Q: The target is DNA polymerase III subunit chi from Psychrobacter.

Target sequence: MQISFYVLGERYMKHDATAASTVSAVNAEAVLNFVCRLTQTVLNKSEHSLVIIDDQTDRLRELDEQLWSFDATSFIPHTLISDDHDDQVTADKLSAPVTLLSSLPQSFDGVVLNLAPTALPLSKSGTLPERVLEIITPDEVSKQQGRDKYRAYRDLGFELIYYPIN

Starting binder sequence: MKIEIQNIVLENEDGRLYTLEEADKVVEEEARKLNLEYLSKEDYKSESGRSMRSYFYRAKDGSASYTAFARVGEPGILNILIVKR

Modelled complex:
């Protein structure tokens, strides 16, 4: 099972990095647009359903809206599960080609896009996804999270693949 | 979980908004061609005001589940996606 890291380049930072701030700011709108386009690409090329995981409810709601509208000619049907009990969700109850939740569904073997800051709680003794996709933005917080995820997945023995996106 | 996707797009030149009733007719015709049994439908509305409808079907021979999705609210465009599981 492969873990693919999509490493976003400097064009995903705010242009005016020379302002009076030493802290680089991520262009969240550009990152969200990338997530929408990646989702479309996965559905176009995969025979598997997709789950998108984020532990921040507000971010899931924003993605929900953008998936409906990011491209007038593109349509990505999806379900947002925002119930406090989404840890009880099983893969066989997912009817949409894309599902947004806060945690990995039980027995899910499709594609997982992880937007949460920590590695997925995967076990080689359980059902594994077909593939896991991770996104790293160019800011130092995300880069550190990416290093931590890389180590966690490596220690579990998964194959790791790196895709620079400039 | 393996899926198969069929995409249907209708367009018009004047930018007229398609209605959910028009979407219903397209979905019902496709369901008839695929010999599907209607189960239910659910309406969703985005915060931006776009309307969409989910249609739940199953194959009459019991071989598969089907869900259709119709998006309205884009000027001049009706999107329908049918997912077989």
């Amino acid at each position: 099972m492969q873990i693919s890291f999509y490493v976003l380049g400097e064009r995903y930072m705010k242009h005016d990095a020379t302002a009076a701030s030493t802290v680089s700011a991520v262009n969240a709108e550009a990152v969200l647009n990338f997530v929408c386009r990646l989702t479309q690409t996965v559905l176009n090329k995969s025979e598997h359903s997709l789950v998108i995981i984020d532990d921040q409810t507000d971010r899931l709601r924003e993605l929900d809206e953008q998936l409906w509208s990011f491209d007038a000619t593109s349509f990505i049907p999806h379900t947002l599960i925002s119930d406090d009990h989404d840890d009880q969700v099983t893969a066989d109850k997912l009817s949409a080609p894309v599902t947004l939740l806060s945690s990995l569904p039980q027995s899910f073997d499709g594609v997982v896009l992880n937007l949460a800051p920590t590695a997925l709680p995967l076990s080689k003794s359980g059902t594994l996804p077909e593939r896991v996709l991770e996104i790293i933005t160019p800011d130092e917080v995300s880069k550190q999270q990416g290093r931590d995820k890389y180590r966690a997945y490596r220690d579990l023995g998964f194959e790791l693949i790196y895709y620079p996106i400039n | 979980m393996k899926i198969e996707i069929q995409n249907i797009v209708l367009e018009n030149e004047d930018g007229r908004l398609y209605t959910l009733e028009e979407a219903d007719k397209v979905v019902e015709e496709e369901a008839r061609k695929l010999n599907l049994e209607y189960l239910s439908k659910e309406d969703y509305k985005s915060e931006s005001g776009r309307s969409m409808r989910s249609y739940f079907y199953r194959a009459k021979d019991g071989s598969a589940s089907y869900t259709a999705f119709a998006r309205v609210g884009e000027p001049g465009i009706l999107n329908i996606l049918i997912v077989k599981r």

A: All structures and binding effects discussed here are predictions, not measurements.

Q: What does Lys2→Glu do to the binder?

A: It is predicted to be neutral, so the parent sequence stays. Lys2, in a loop, rests against target His48, while glutamate only grazes target Glu47 and His48. That packing seems to matter little.

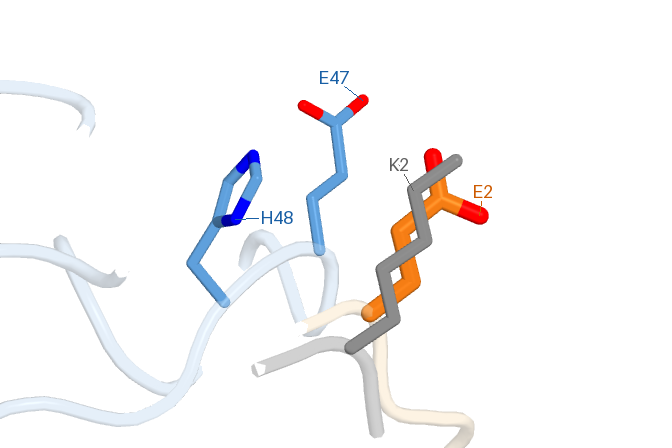
Lys2→Glu beside target Glu47 and His48, with the old side chain gray, the new one orange and target residues blue. The close-ups each come from a single predicted structure, whose polar contacts are dashed; the text follows the consensus of the predictions, so the two can differ.

Q: And Glu47→Pro, in another binder loop?

A: This variant ranks about level and is not kept. Proline still touches target Glu65 and removes a pairing of like charges, but the backbone hydrogen bonds from binder positions 47 and 48 to Glu65 disappear. The effects may cancel.

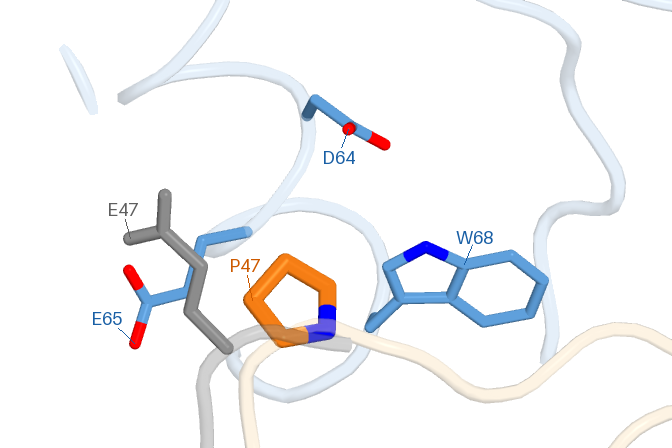
Binder Glu47→Pro with target Asp64, Glu65 and Trp68.

Q: How does Phe56→Trp fare?

A: No real change is predicted, and Phe56 stays. The larger ring on strand 3 lies against target Ser95, which phenylalanine only brushes, but the closer contact brings no evident benefit.

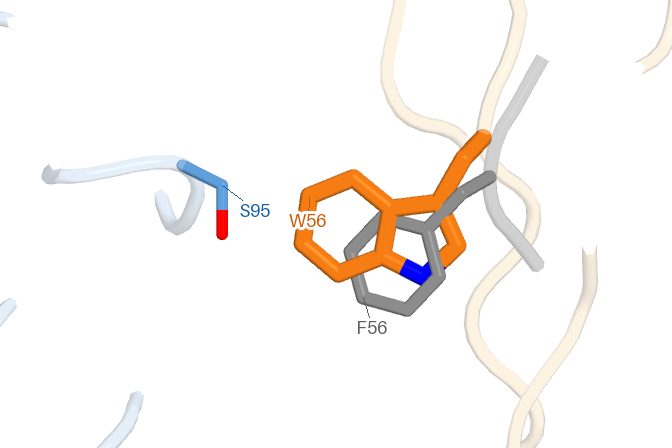
Phe56→Trp next to target Ser95.

Q: What about Lys2→His?

A: It is about equal by the score, so lysine remains. Histidine keeps the contact with target His48. Elsewhere, binder Ile77 meets target Thr73 and binder Arg85 hydrogen-bonds to the backbone of target Ser95, without lifting the ranking.

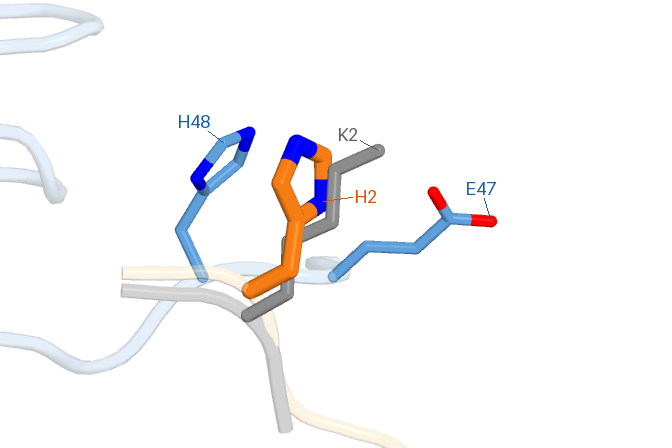
Lys2→His with target Glu47 and His48.

Q: What happens with Val72→Ile?

A: It brings a predicted gain and enters the parent sequence. Neither side chain at this strand 4 position holds a lasting contact with the target. Binder Arg85 gains a hydrogen bond to the target's Ser95 backbone, and binder Glu74 eases away from target Ala72. Any effect seems indirect, and the contacts leave it unexplained.

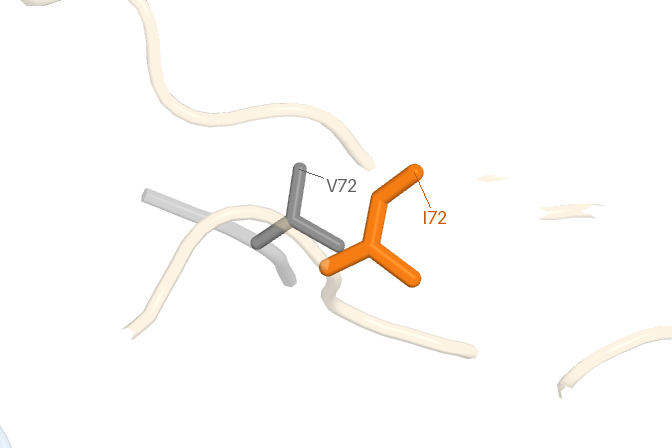
Val72→Ile, with no target residue near enough to draw.

Q: How does Glu74→Met compare?

A: It ranks lower and is dropped. Methionine in this loop settles on target Ala72, and binder Arg50 forms a salt bridge with target Glu65. However, binder Ser46 leaves target Trp68, and binder Glu47 loses its backbone hydrogen bond to Glu65. Those losses may outweigh the additions.

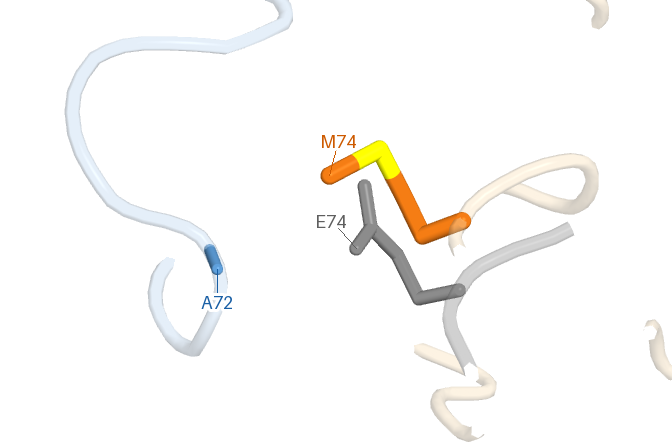
Glu74→Met beside target Ala72.

Q: What of Glu47→Arg + Phe56→Pro?

A: The pair is predicted to be deleterious and is not kept. Arg47 preserves the backbone hydrogen bond to target Glu65 and removes the like charge, but no longer packs there. Pro56 gives up target Ser95, and binder Arg50 loses its hydrogen bond to the target's Trp68 backbone. Proline lacks a backbone NH and often disrupts strands, though neither mutation is seen alone.

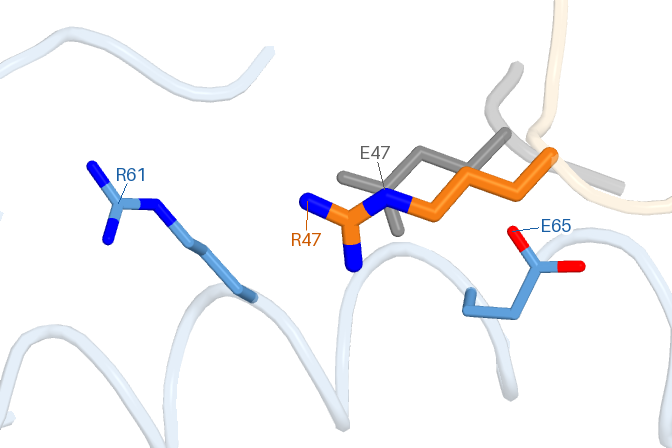
Binder Glu47→Arg with target Arg61 and Glu65.

Q: And Ser46→Ile + Phe69→Met?

A: The predicted loss is large, so the parent sequence stands. On strand 2, Ile46 reaches beyond target Trp68 to Asp64 and Glu65, while binder Glu47 loses its backbone hydrogen bond to Glu65. On strand 4, Phe69 covers target Phe75, Pro77, Ala96 and Pro97, whereas methionine reaches only Pro77 and Ala96. Crowding at 46, thinner hydrophobic coverage at 69, or both could be responsible.

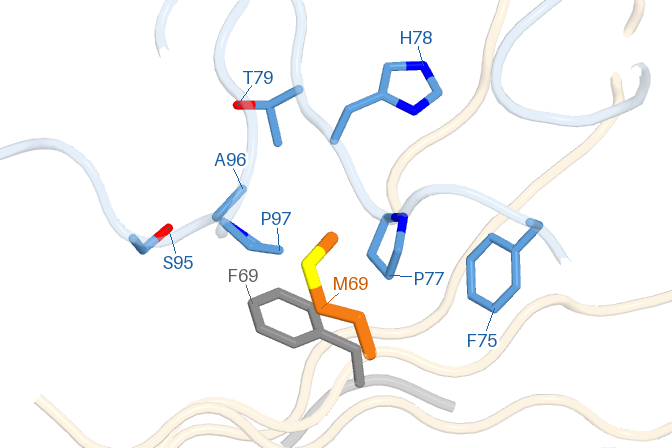
Phe69→Met among target residues including Phe75, Pro77, Ala96 and Pro97.

Q: What does Ile3→Glu do?

A: This variant is expected to be a weaker binder and is set aside. Ile3 lies against target His48 and Ser49, and its backbone hydrogen-bonds to that of target Glu47. Glutamate keeps none of this, and neighboring contacts with target Leu43 and Asp109 also go, although binder Tyr44 finds target Thr79 and Leu80. A nonpolar side chain probably helps seat the N-terminal loop.

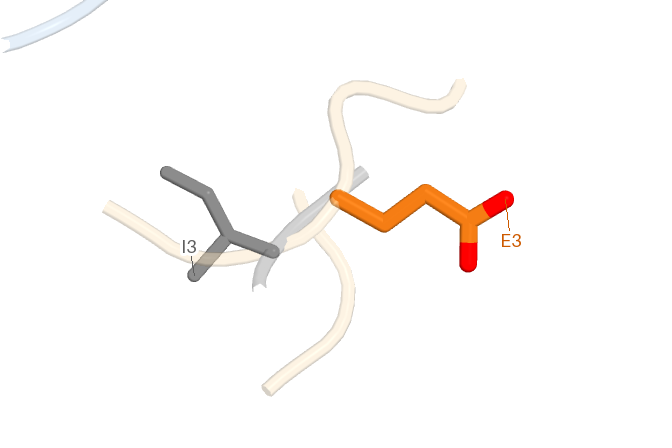
Ile3→Glu, with the old binder laid onto the new pose and no target residue close enough to draw.

Q: How about Arg85→Leu?

A: It ranks far lower, and Arg85 stays. This strand 5 arginine touches target Ser95 and hydrogen-bonds to its backbone. A leucine side chain cannot make that bond, which may be the cause, but the variant's placement on the target is too uncertain to read its contacts.

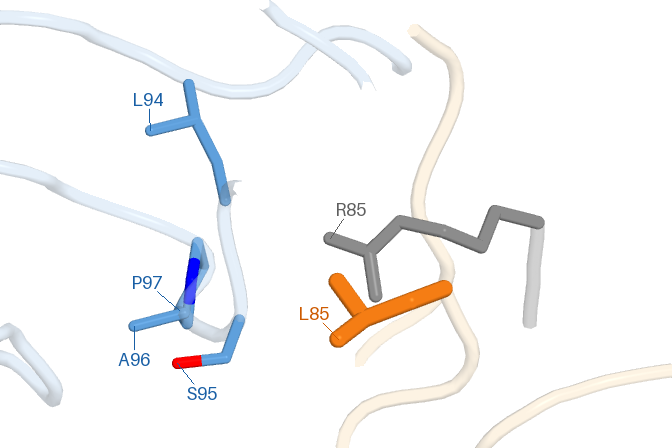
Arg85→Leu with target Leu94, Ser95, Ala96 and Pro97.

Q: What follows from Met1→Gly?

A: It is predicted to be beneficial and is carried forward. The hydrogen bond to target Asp109 comes from the binder's backbone, so glycine keeps it. Binder Lys2 also gains a salt bridge with target Glu47, perhaps because a smaller, more flexible terminus lets the charges meet.

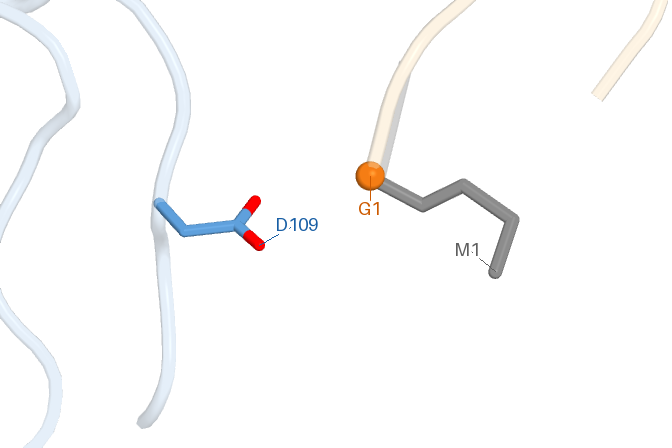
Met1→Gly beside target Asp109.

Q: What about Ile3→Met + Arg71→Met?

A: This variant is far inferior by the score and is dropped. Met3 retains the isoleucine's contacts and adds target Pro97. Met71, on strand 4, touches target Trp68 and Phe75 but loses arginine's hydrogen bonds to the backbone of target Ala72 and Ser74. That loss is a plausible cause, though the two mutations cannot be separated.

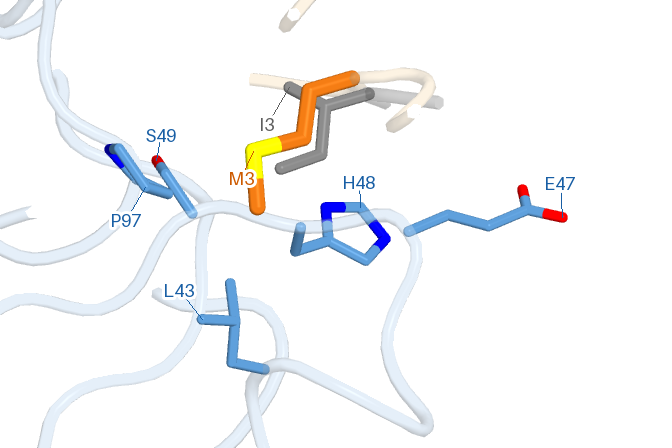
Ile3→Met with target Leu43, Glu47, His48, Ser49 and Pro97.

Q: And Tyr44→Ala + Arg50→Tyr?

A: Together they rank higher, and both join the parent sequence. Ala44, on strand 2, still touches target Trp68. Tyr50, on strand 3, gives up arginine's hydrogen bond to the Trp68 backbone but lies against both Trp68 and target Ser69. Binder Arg71 now bonds to the target backbone at Trp68 and Asp71, releasing Ser74, and binder Ser48 loses its backbone bond to target Glu65. The arrangement may suit this helix and loop better, but neither mutation can take the credit alone.

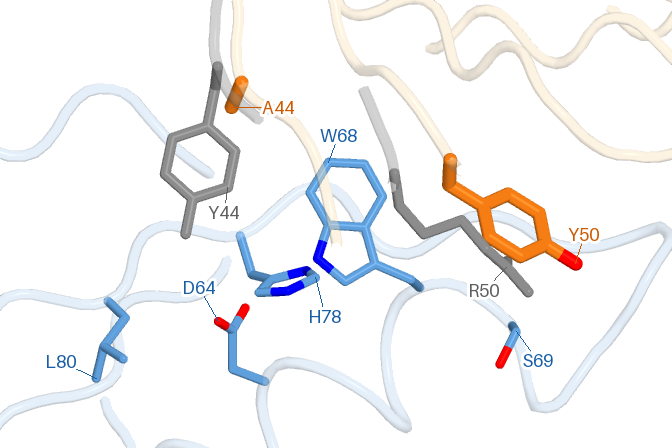
Tyr44→Ala + Arg50→Tyr with target Asp64, Trp68, Ser69, His78 and Leu80.

Q: How does Leu81→Val do?

A: The variant is expected to be a stronger binder and becomes the parent sequence. Both side chains touch target Pro77 from strand 5, while binder Ala44 leaves target Trp68 and binder Phe69 leaves target Phe75. The contacts do not explain the gain, though valine's preference for strands might contribute.

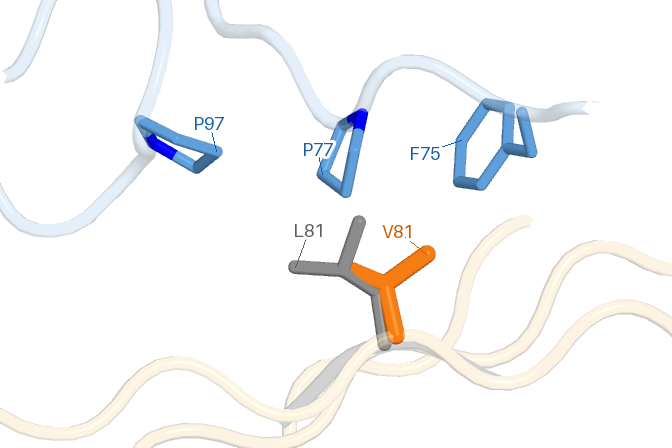
Leu81→Val near target Phe75, Pro77 and Pro97.

Q: What is the effect of Phe69→Val?

A: It gives a predicted loss, so Phe69 stays. Valine touches target Phe75 and Pro77 but misses Ala96 and Pro97, and binder Met52 comes off Pro77. Methionine at 69 also missed Pro97, suggesting that the broad ring spans this hydrophobic patch better.

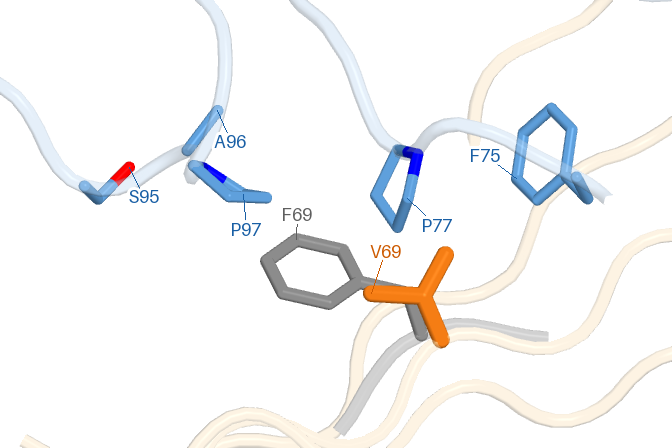
Phe69→Val with target Phe75, Pro77, Ser95, Ala96 and Pro97.

Q: And Ser46→Leu?

A: It is inferior by the score and is not kept. Leucine touches target Trp68 as serine does, but binder Tyr50 loses that contact while binder Phe69 gains it. The binder's N-terminal segment also trades target Asp109 and His48 for Pro97. Extra bulk here may displace neighbors, which would also fit the Ile46 variant.

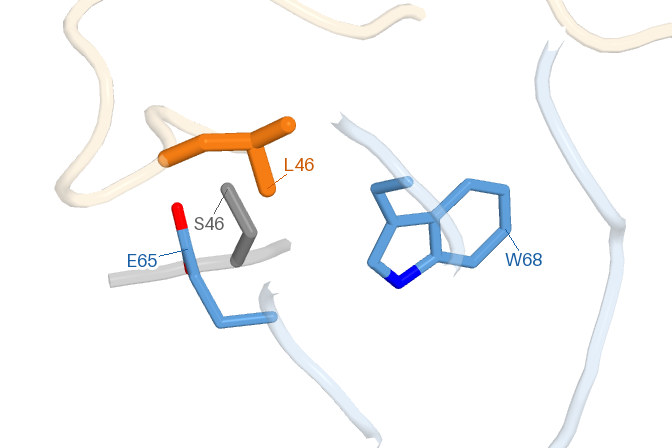
Ser46→Leu beside target Glu65 and Trp68.

Q: How does Met52→Phe compare?

A: It is predicted to be strongly deleterious, and Met52 stays. From strand 3, methionine reaches target Trp68, Phe75 and Pro77, whereas phenylalanine meets only Trp68. Binder Phe69 and Val81 pick up Phe75, but binder Phe56 and Ile77 lose target Ser95 and Ala72, respectively. The rigid ring probably fits this space poorly.

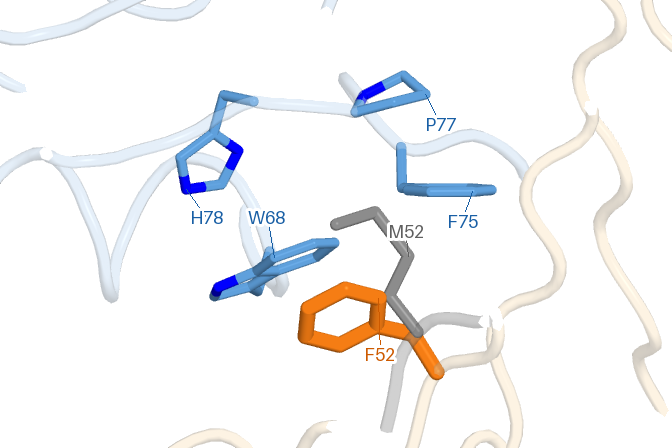
Met52→Phe with target Trp68, Phe75, Pro77 and His78.

Q: What about Met52→Ile?

A: It ranks lower, leaving the parent sequence unchanged. Isoleucine likewise keeps only target Trp68, and binder Tyr50 and Phe56 lose their packing on target Trp68 and Ser95, respectively. Both replacements are hydrophobic, so methionine's flexible, unbranched shape seems to be what matters.

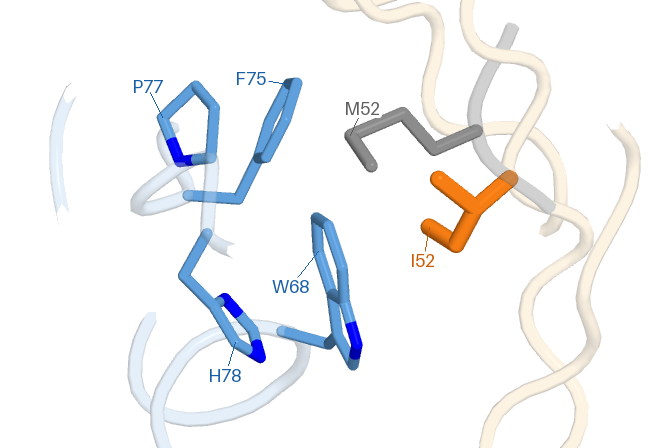
Met52→Ile with target Trp68, Phe75, Pro77 and His78.

Q: Which design ranks highest overall?

A: The one carrying Met1→Gly + Tyr44→Ala + Arg50→Tyr + Val72→Ile + Leu81→Val. It ranks far above the start, and its interface is predicted with confidence.

Final binder sequence: GKIEIQNIVLENEDGRLYTLEEADKVVEEEARKLNLEYLSKEDAKSESGYSMRSYFYRAKDGSASYTAFARIGEPGILNIVIVKR

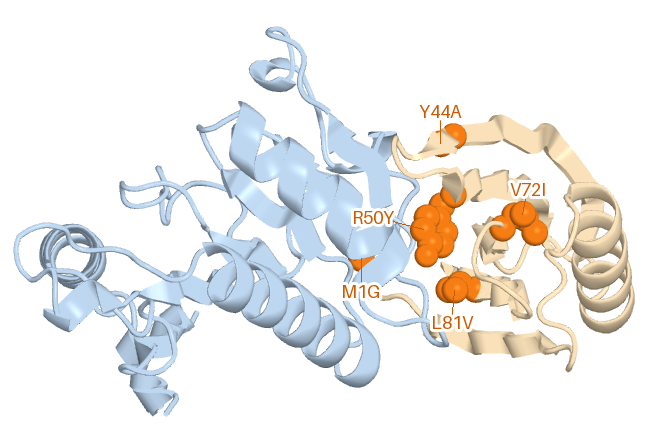
The final complex, with the target pale blue, the binder pale orange and the side chains that differ from the start as orange spheres.

Q: What does this target want from a binder?

A: The predictions favor a sheet that fits closely over target Trp68, Phe75, Pro77, Ala96 and Pro97. On the binder, that means flexible Met52, aromatic Phe69, compact Val81 and small Ser46, with Ala44 and Tyr50 favored as a pair. Ile72 helps without steady target contact.

Around this patch, they favor hydrogen bonds to the target's backbone from binder Arg85 and probably Arg71, whose evidence comes from a double mutation. At the binder's N-terminus, they prefer a small Gly1 and a nonpolar Ile3 against target His48 and Ser49.

The changes to avoid on the binder are added bulk at 46, a ring or branch at 52, a smaller side chain at 69, glutamate at 3, methionine at 74, nonpolar replacements for those two arginines, and possibly proline within a strand. An added local contact is no guarantee of a predicted gain, especially when existing contacts give way.